# Editing a nanobody against the acetolactate synthase small subunit

Our target was the acetolactate synthase small subunit from Permianibacter.

Target sequence: MESVMFLTVRNNEGALERLLRVTRHRGFAVQSLQVQNSRSQDIYDVTLRLTGERATENLSRQLGKLVDVMSVNAVAEPMLLRSAV

Starting nanobody, numbered sequentially along the chain: QVQLQESGGGLVQAGGSLRLSCAASGRIFRLFDMGWFRQAPGKEREFVAAINPNGDSTYDADSVKGRFAISRDNAKNTVYLQMNSLKPEDTAVYYCAALLMSGNGISELLVLYWGQGTQVTVSS

All structures and binding effects here were computed rather than measured, and they may be mistaken.

## 1. L31F

We began with L31F, in CDR1, and predicted binding was improved. Like the leucine, the phenylalanine lay against the target's F6 and D45, so the benefit may have come from a broader, aromatic surface beside F6. Meanwhile the binder's L100 picked up target F6 and R49, and its L110 lost R49. This edit was carried forward.

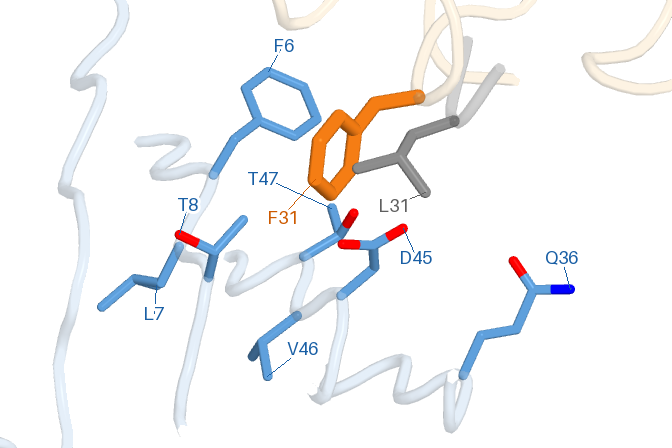
L31F near target F6 and D45, with the old side chain gray, the new one orange and target residues blue. In every panel, a dashed line is a polar contact in that particular model; the text goes by what most predictions agree on, which may be fewer bonds.

## 2. P53N/L110W

With P53N/L110W, the nanobody was more likely to bind, by the model. In CDR3, L110 had rested on target P78, M79 and L80. Tryptophan gave up M79 but reached E2 and R49, and its broad ring plausibly suited those long side chains. In CDR2, N53 grazed target Q36, where proline had made no lasting contact. We could not divide the credit, and both edits stayed.

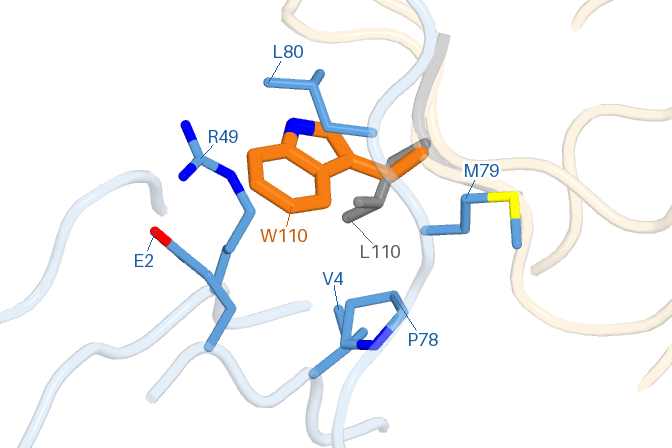
L110W among target E2, R49, P78, M79 and L80.

## 3. F31M/E108K/L112V

F31M/E108K/L112V was predicted to destabilize the complex greatly, and the nanobody shifted on the target. Methionine at 31 retained target F6 and D45 but traded L7 for Q36. The charge reversal at 108 exchanged a salt bridge to target R82 for one to E2. Valine at 112 met target N73, abandoning the hydrophobic V4, F6 and V75 that leucine had covered. That loss was a plausible cause, though not an isolated one.

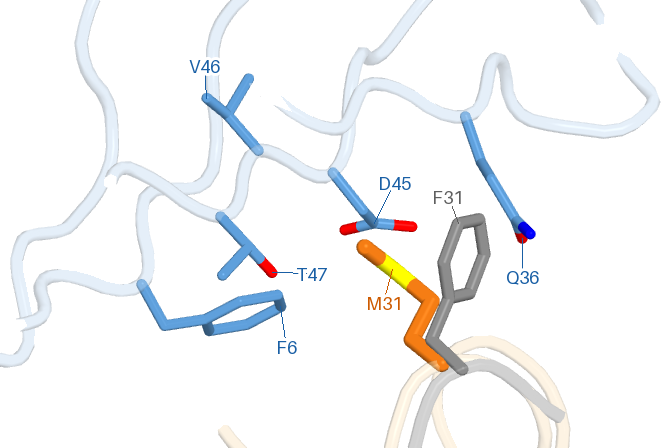
F31M near target F6, Q36 and D45, with the old binder laid onto the new pose.

## 4. R30H/V111W

R30H/V111W was computed to be highly unfavorable, and the model could no longer place the nanobody reliably. R30 had formed a salt bridge with target D45, which a shorter, mostly neutral histidine would struggle to replace. V111 had hydrogen-bonded, backbone to backbone, with target M79 while touching L81. Tryptophan may have been too bulky there.

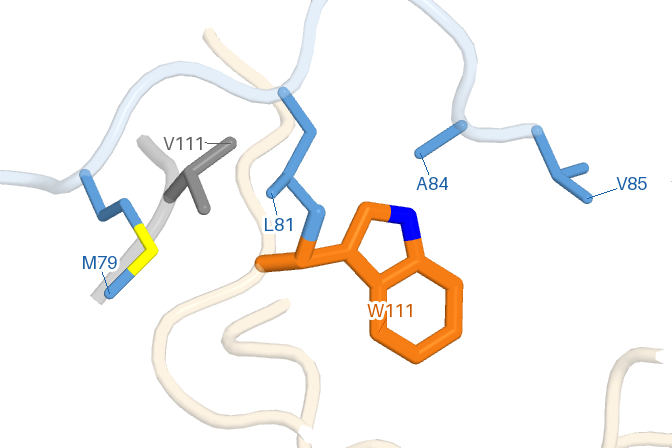
V111W beside target M79 and L81.

## 5. F32L/N52T/L109I

Predicted binding was improved by F32L/N52T/L109I. Binder residue 32 still touched target F6, residue 52 still had no stable partner, and residue 109 kept its backbone hydrogen bond to target L81. Isoleucine favors extended backbones, which might have helped along this target strand. Yet the binder's S107 lost its backbone bond to target S83, and its E108 lost the salt bridge to R82, so the contacts did not explain the gain. All three edits joined the best design so far.

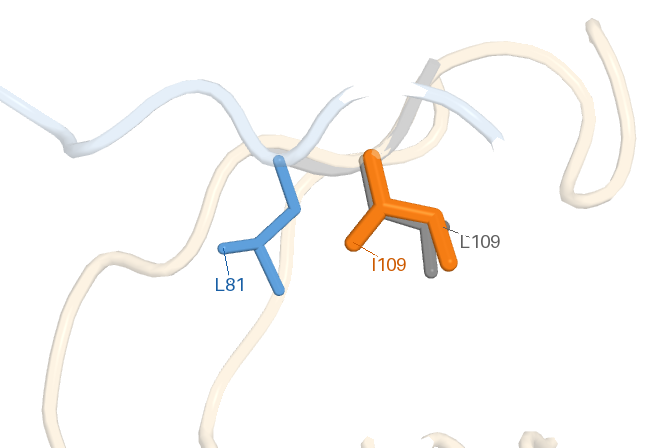
L109I next to target L81.

## 6. S107T

Next came S107T, in CDR3, which was predicted to be harmful. Serine had only brushed target S83, whereas the threonine variant made a backbone hydrogen bond to it. The contacts offered no reason for the decline, but notice that an added hydrogen bond did not guarantee a better prediction.

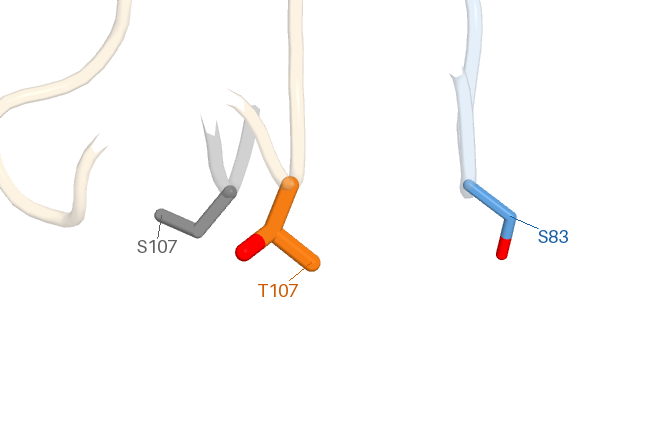
S107T beside target S83.

## 7. L32Y/L100I/W110R

L32Y/L100I/W110R left the nanobody far less likely to bind, by the model, with no dependable structure for the complex. L32 had touched target F6, L100 had covered V4, T47 and R49, and W110 had spanned E2, R49, P78 and L80. Arginine at 110 may have been repelled by target R49, but the added hydroxyl at 32 or the altered branching at 100 could also have mattered.

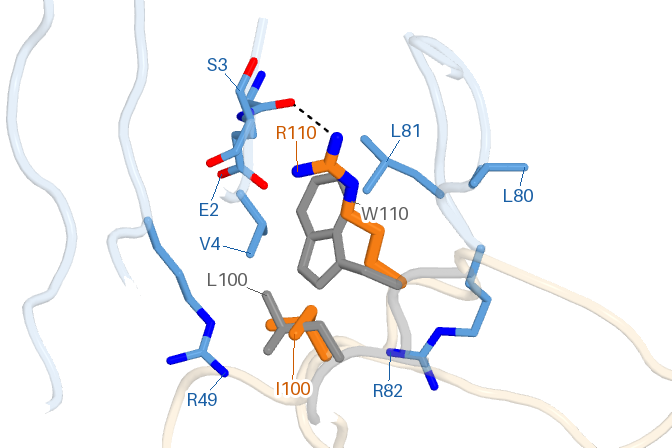
W110R and L100I near target E2, V4, R49 and L80.

## 8. S102R/L112Q

For S102R/L112Q, predicted binding was sharply reduced, and the binder's position became uncertain. S102 had merely skimmed target S32 and Q34, but L112 had nestled among target V4, F6, V75 and P78. A polar amide would probably be a poor match for that greasy patch, although the large new arginine may have shared the blame.

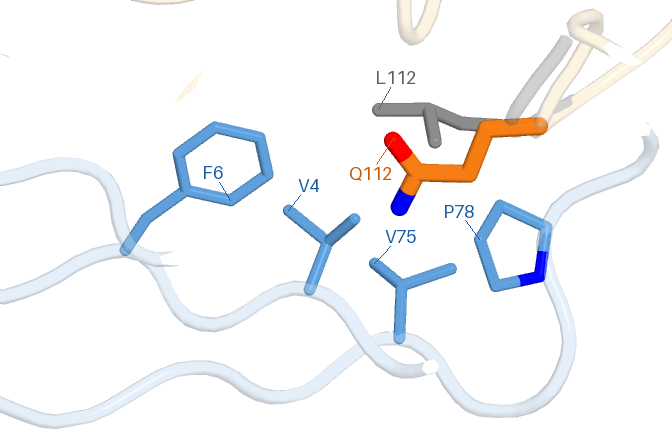
L112Q near target V4, F6, V75 and P78, with the variant laid onto the earlier design's pose.

## 9. F31L/W110L

F31L/W110L restored two starting residues and was computed to be strongly unfavorable. Leucine at 31 lost target F6 and L7, keeping D45 and adding Q36. Leucine at 110 retained all of tryptophan's partners and added target M79. The visible damage therefore lay mainly at 31, consistent with the benefit of phenylalanine in the first variant.

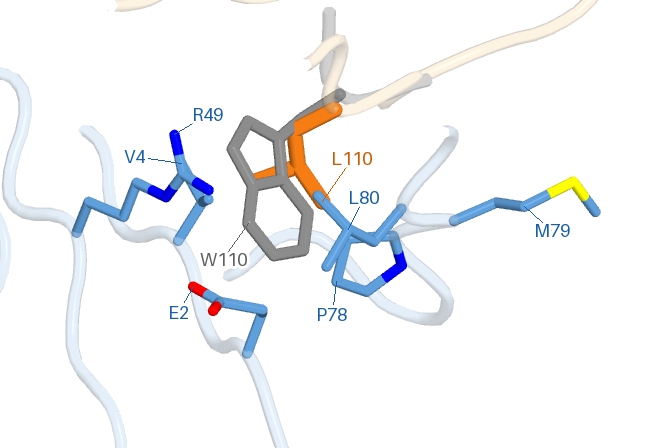
W110L among target E2, R49, P78, M79 and L80.

## 10. V111D

On its own, V111D was predicted to be very harmful. Aspartate preserved the backbone bond to target M79 and the contact with L81, while the binder's neighboring L112 lost target V4. The likely problem was chemical: a charged group now lay against a leucine, where it would give up water without finding a compensating partner.

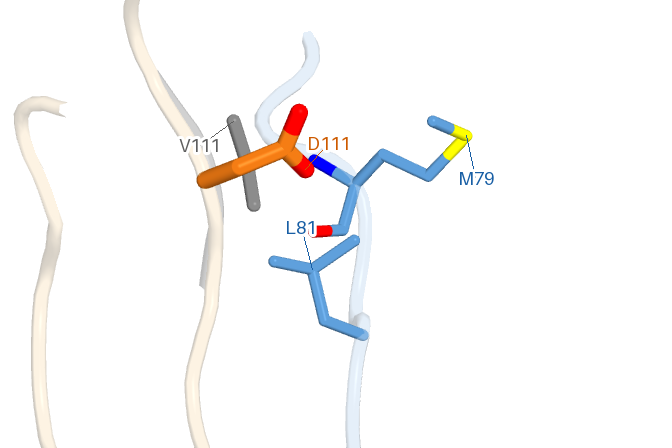
V111D beside target M79 and L81.

## 11. I28F/L100I

I28F/L100I was predicted to destabilize the complex substantially, and the binding pose moved. I28 had touched target F6 and N73. Phenylalanine instead took up F6, L7 and D45, the former partners of the binder's F31, which lost F6 and L7. The two rings may have competed for one site. At 100, isoleucine lost target T47 and only grazed V4 and R49, so either edit could have been responsible.

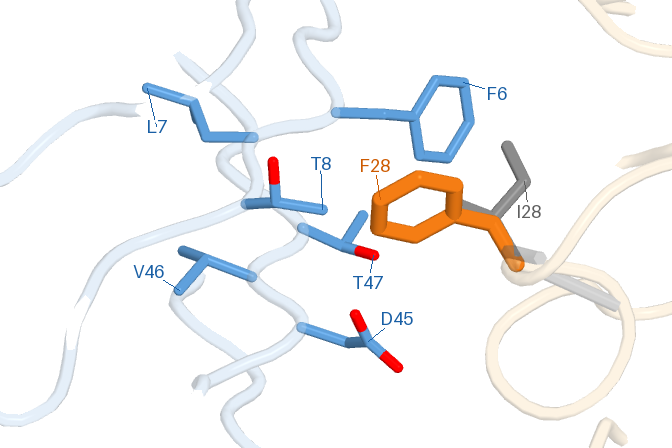
I28F near target F6, L7 and D45, with the old binder laid onto the new pose.

## 12. Y113W

With Y113W, predicted binding was essentially unchanged. Both rings rested on target V75, suggesting that either aromatic residue could serve at this end of CDR3. The binder's S107 and E108 regained their bonds to target S83 and R82, without evident benefit. Tyrosine stayed in the best design so far.

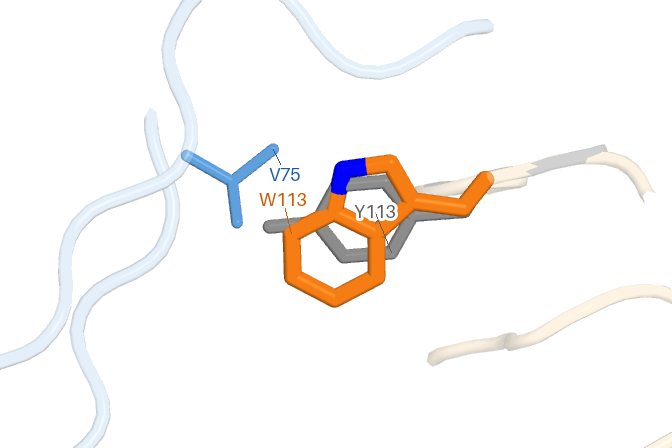
Y113W against target V75.

## 13. I28V/R30W

After I28V/R30W, the model judged the nanobody much less likely to bind, and its pose changed. The shorter valine held target F6 but lost N73. Tryptophan at 30 gave up the salt bridge to target D45 and made only glancing contact with it and Q36. The binder's R27 took over that bridge, apparently without making up for the losses.

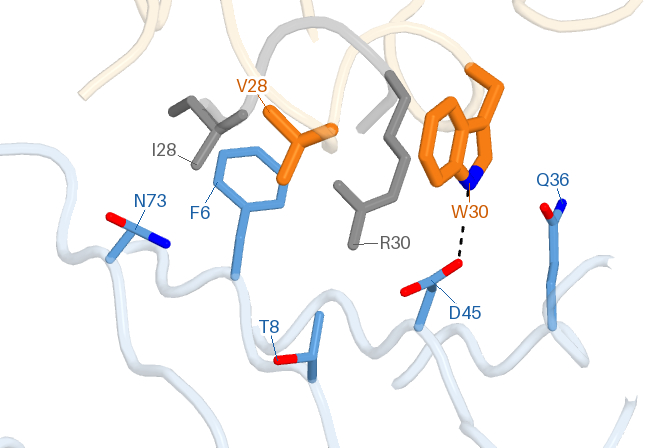
R30W and I28V near target F6, Q36, D45 and N73.

## 14. R30S/N53S/W110L

R30S/N53S/W110L reduced predicted binding by a wide margin. Neither serine held on to the target, so the bridge from 30 to D45 and the light touch from 53 to Q36 disappeared. Leucine at 110 exchanged target E2 for M79. The binder's R27 again paired with D45, while its F31 lost target F6 and L7. Perhaps R30 had helped hold CDR1 in place, though this variant could not establish that.

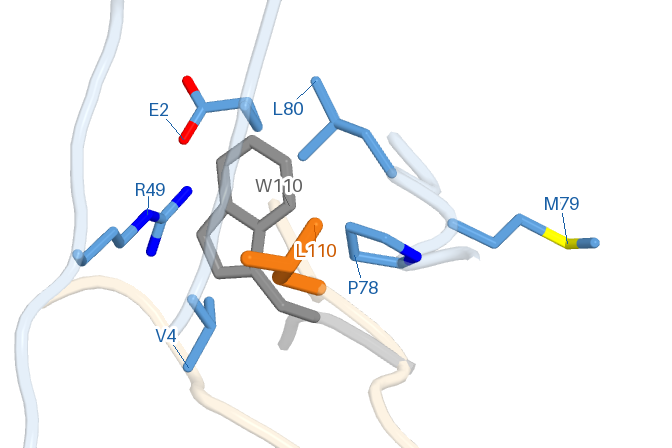
W110L with target E2, V4, R49, P78, M79 and L80.

## 15. L112S

The single edit L112S was predicted to be severely harmful, and no trustworthy pose emerged. A small, polar serine presumably could not fill the space among target V4, F6, V75 and P78. Here the effect belonged to position 112 alone, and it agreed with the earlier variants carrying valine or glutamine: this site seemed to need both reach and hydrophobicity.

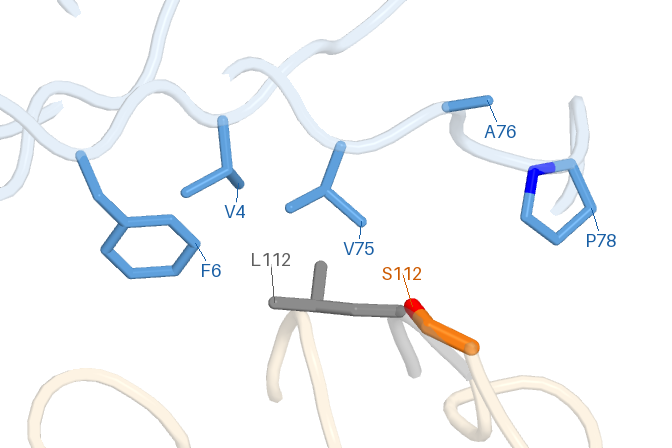
L112S near target V4, F6, V75 and P78.

## 16. S102T/W110M/Y113V

S102T/W110M/Y113V was computed to be unfavorable. Threonine at 102 met target R49, in place of serine's faint contacts with S32 and Q34, while the binder's L100 traded R49 for F6. Methionine at 110 lost target L80 and gained V4. Valine at 113 no longer held target V75. Removing two aromatic rings may have cost more than the new contacts supplied.

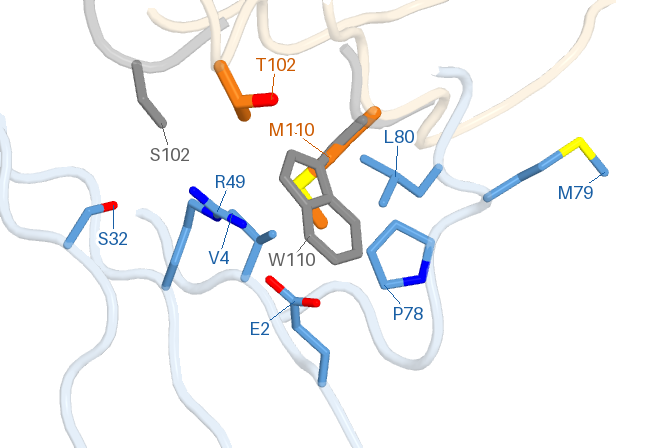
W110M and S102T near target V4, S32, R49 and L80.

## 17. I106W/W110I

I106W/W110I was predicted to destabilize the complex markedly. Isoleucine at 106 had rested on target V85, whereas the larger tryptophan only brushed V85 and S83. At 110, isoleucine kept target R49 but lost E2, P78 and L80. Both edits thinned the packing, which probably accounted for the decline.

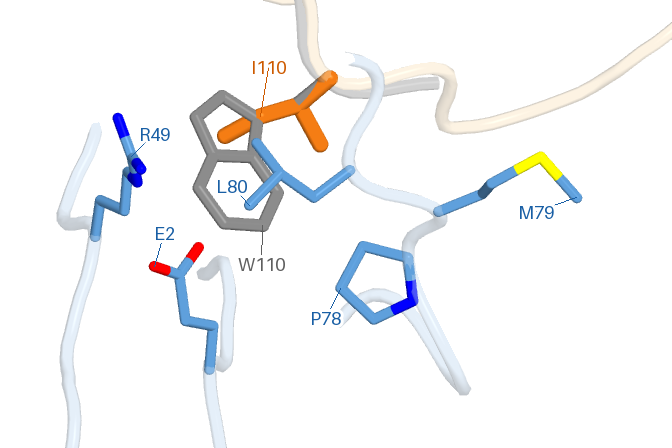
W110I near target E2, R49, P78 and L80.

## What this target wants from a binder

The best design overall was variant 5, which carried L31F/F32L/N52T/P53N/L109I/L110W. Its interface was modelled with confidence, and its predicted binding was greatly improved over the start.

Final sequence: QVQLQESGGGLVQAGGSLRLSCAASGRIFRFLDMGWFRQAPGKEREFVAAITNNGDSTYDADSVKGRFAISRDNAKNTVYLQMNSLKPEDTAVYYCAALLMSGNGISEIWVLYWGQGTQVTVSS

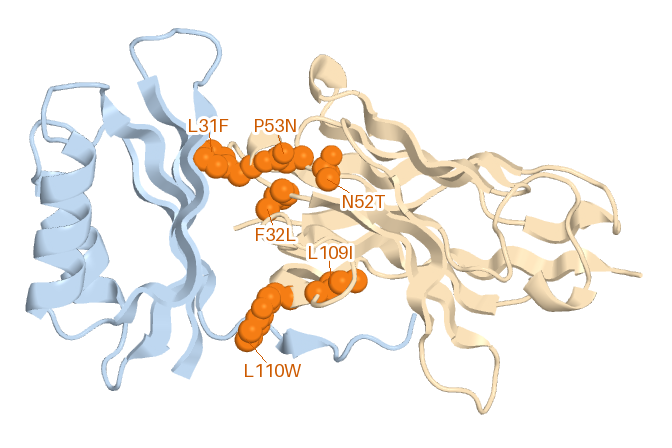
The whole final complex, with the target pale blue, the binder pale orange and side chains that differ from the start as orange spheres.

So what did the predictions favor? In CDR1, they favored phenylalanine at 31 against target F6, L7 and D45, with I28 and L32 also covering F6. Arginine at 30 supplied a positive charge for target D45, though it was never edited alone.

In CDR3, they favored backbone hydrogen bonds from binder I109 and V111 to target L81 and M79, surrounded by hydrophobic packing. The clearest needs were a compact nonpolar side chain at 111, against target L81, and leucine at 112, among target V4, F6, V75 and P78. L100 over target V4, T47 and R49, and W110 across E2, R49, P78 and L80, were supported only by combined edits. Either tyrosine or tryptophan served at 113, against target V75.

The predictions argued against a negative charge at binder position 111, a small or polar residue at 112 and, less directly, a second ring at 28 crowding F31. They also gave little reason to pursue polar bonds to target R82 and S83, which came and went without tracking predicted binding.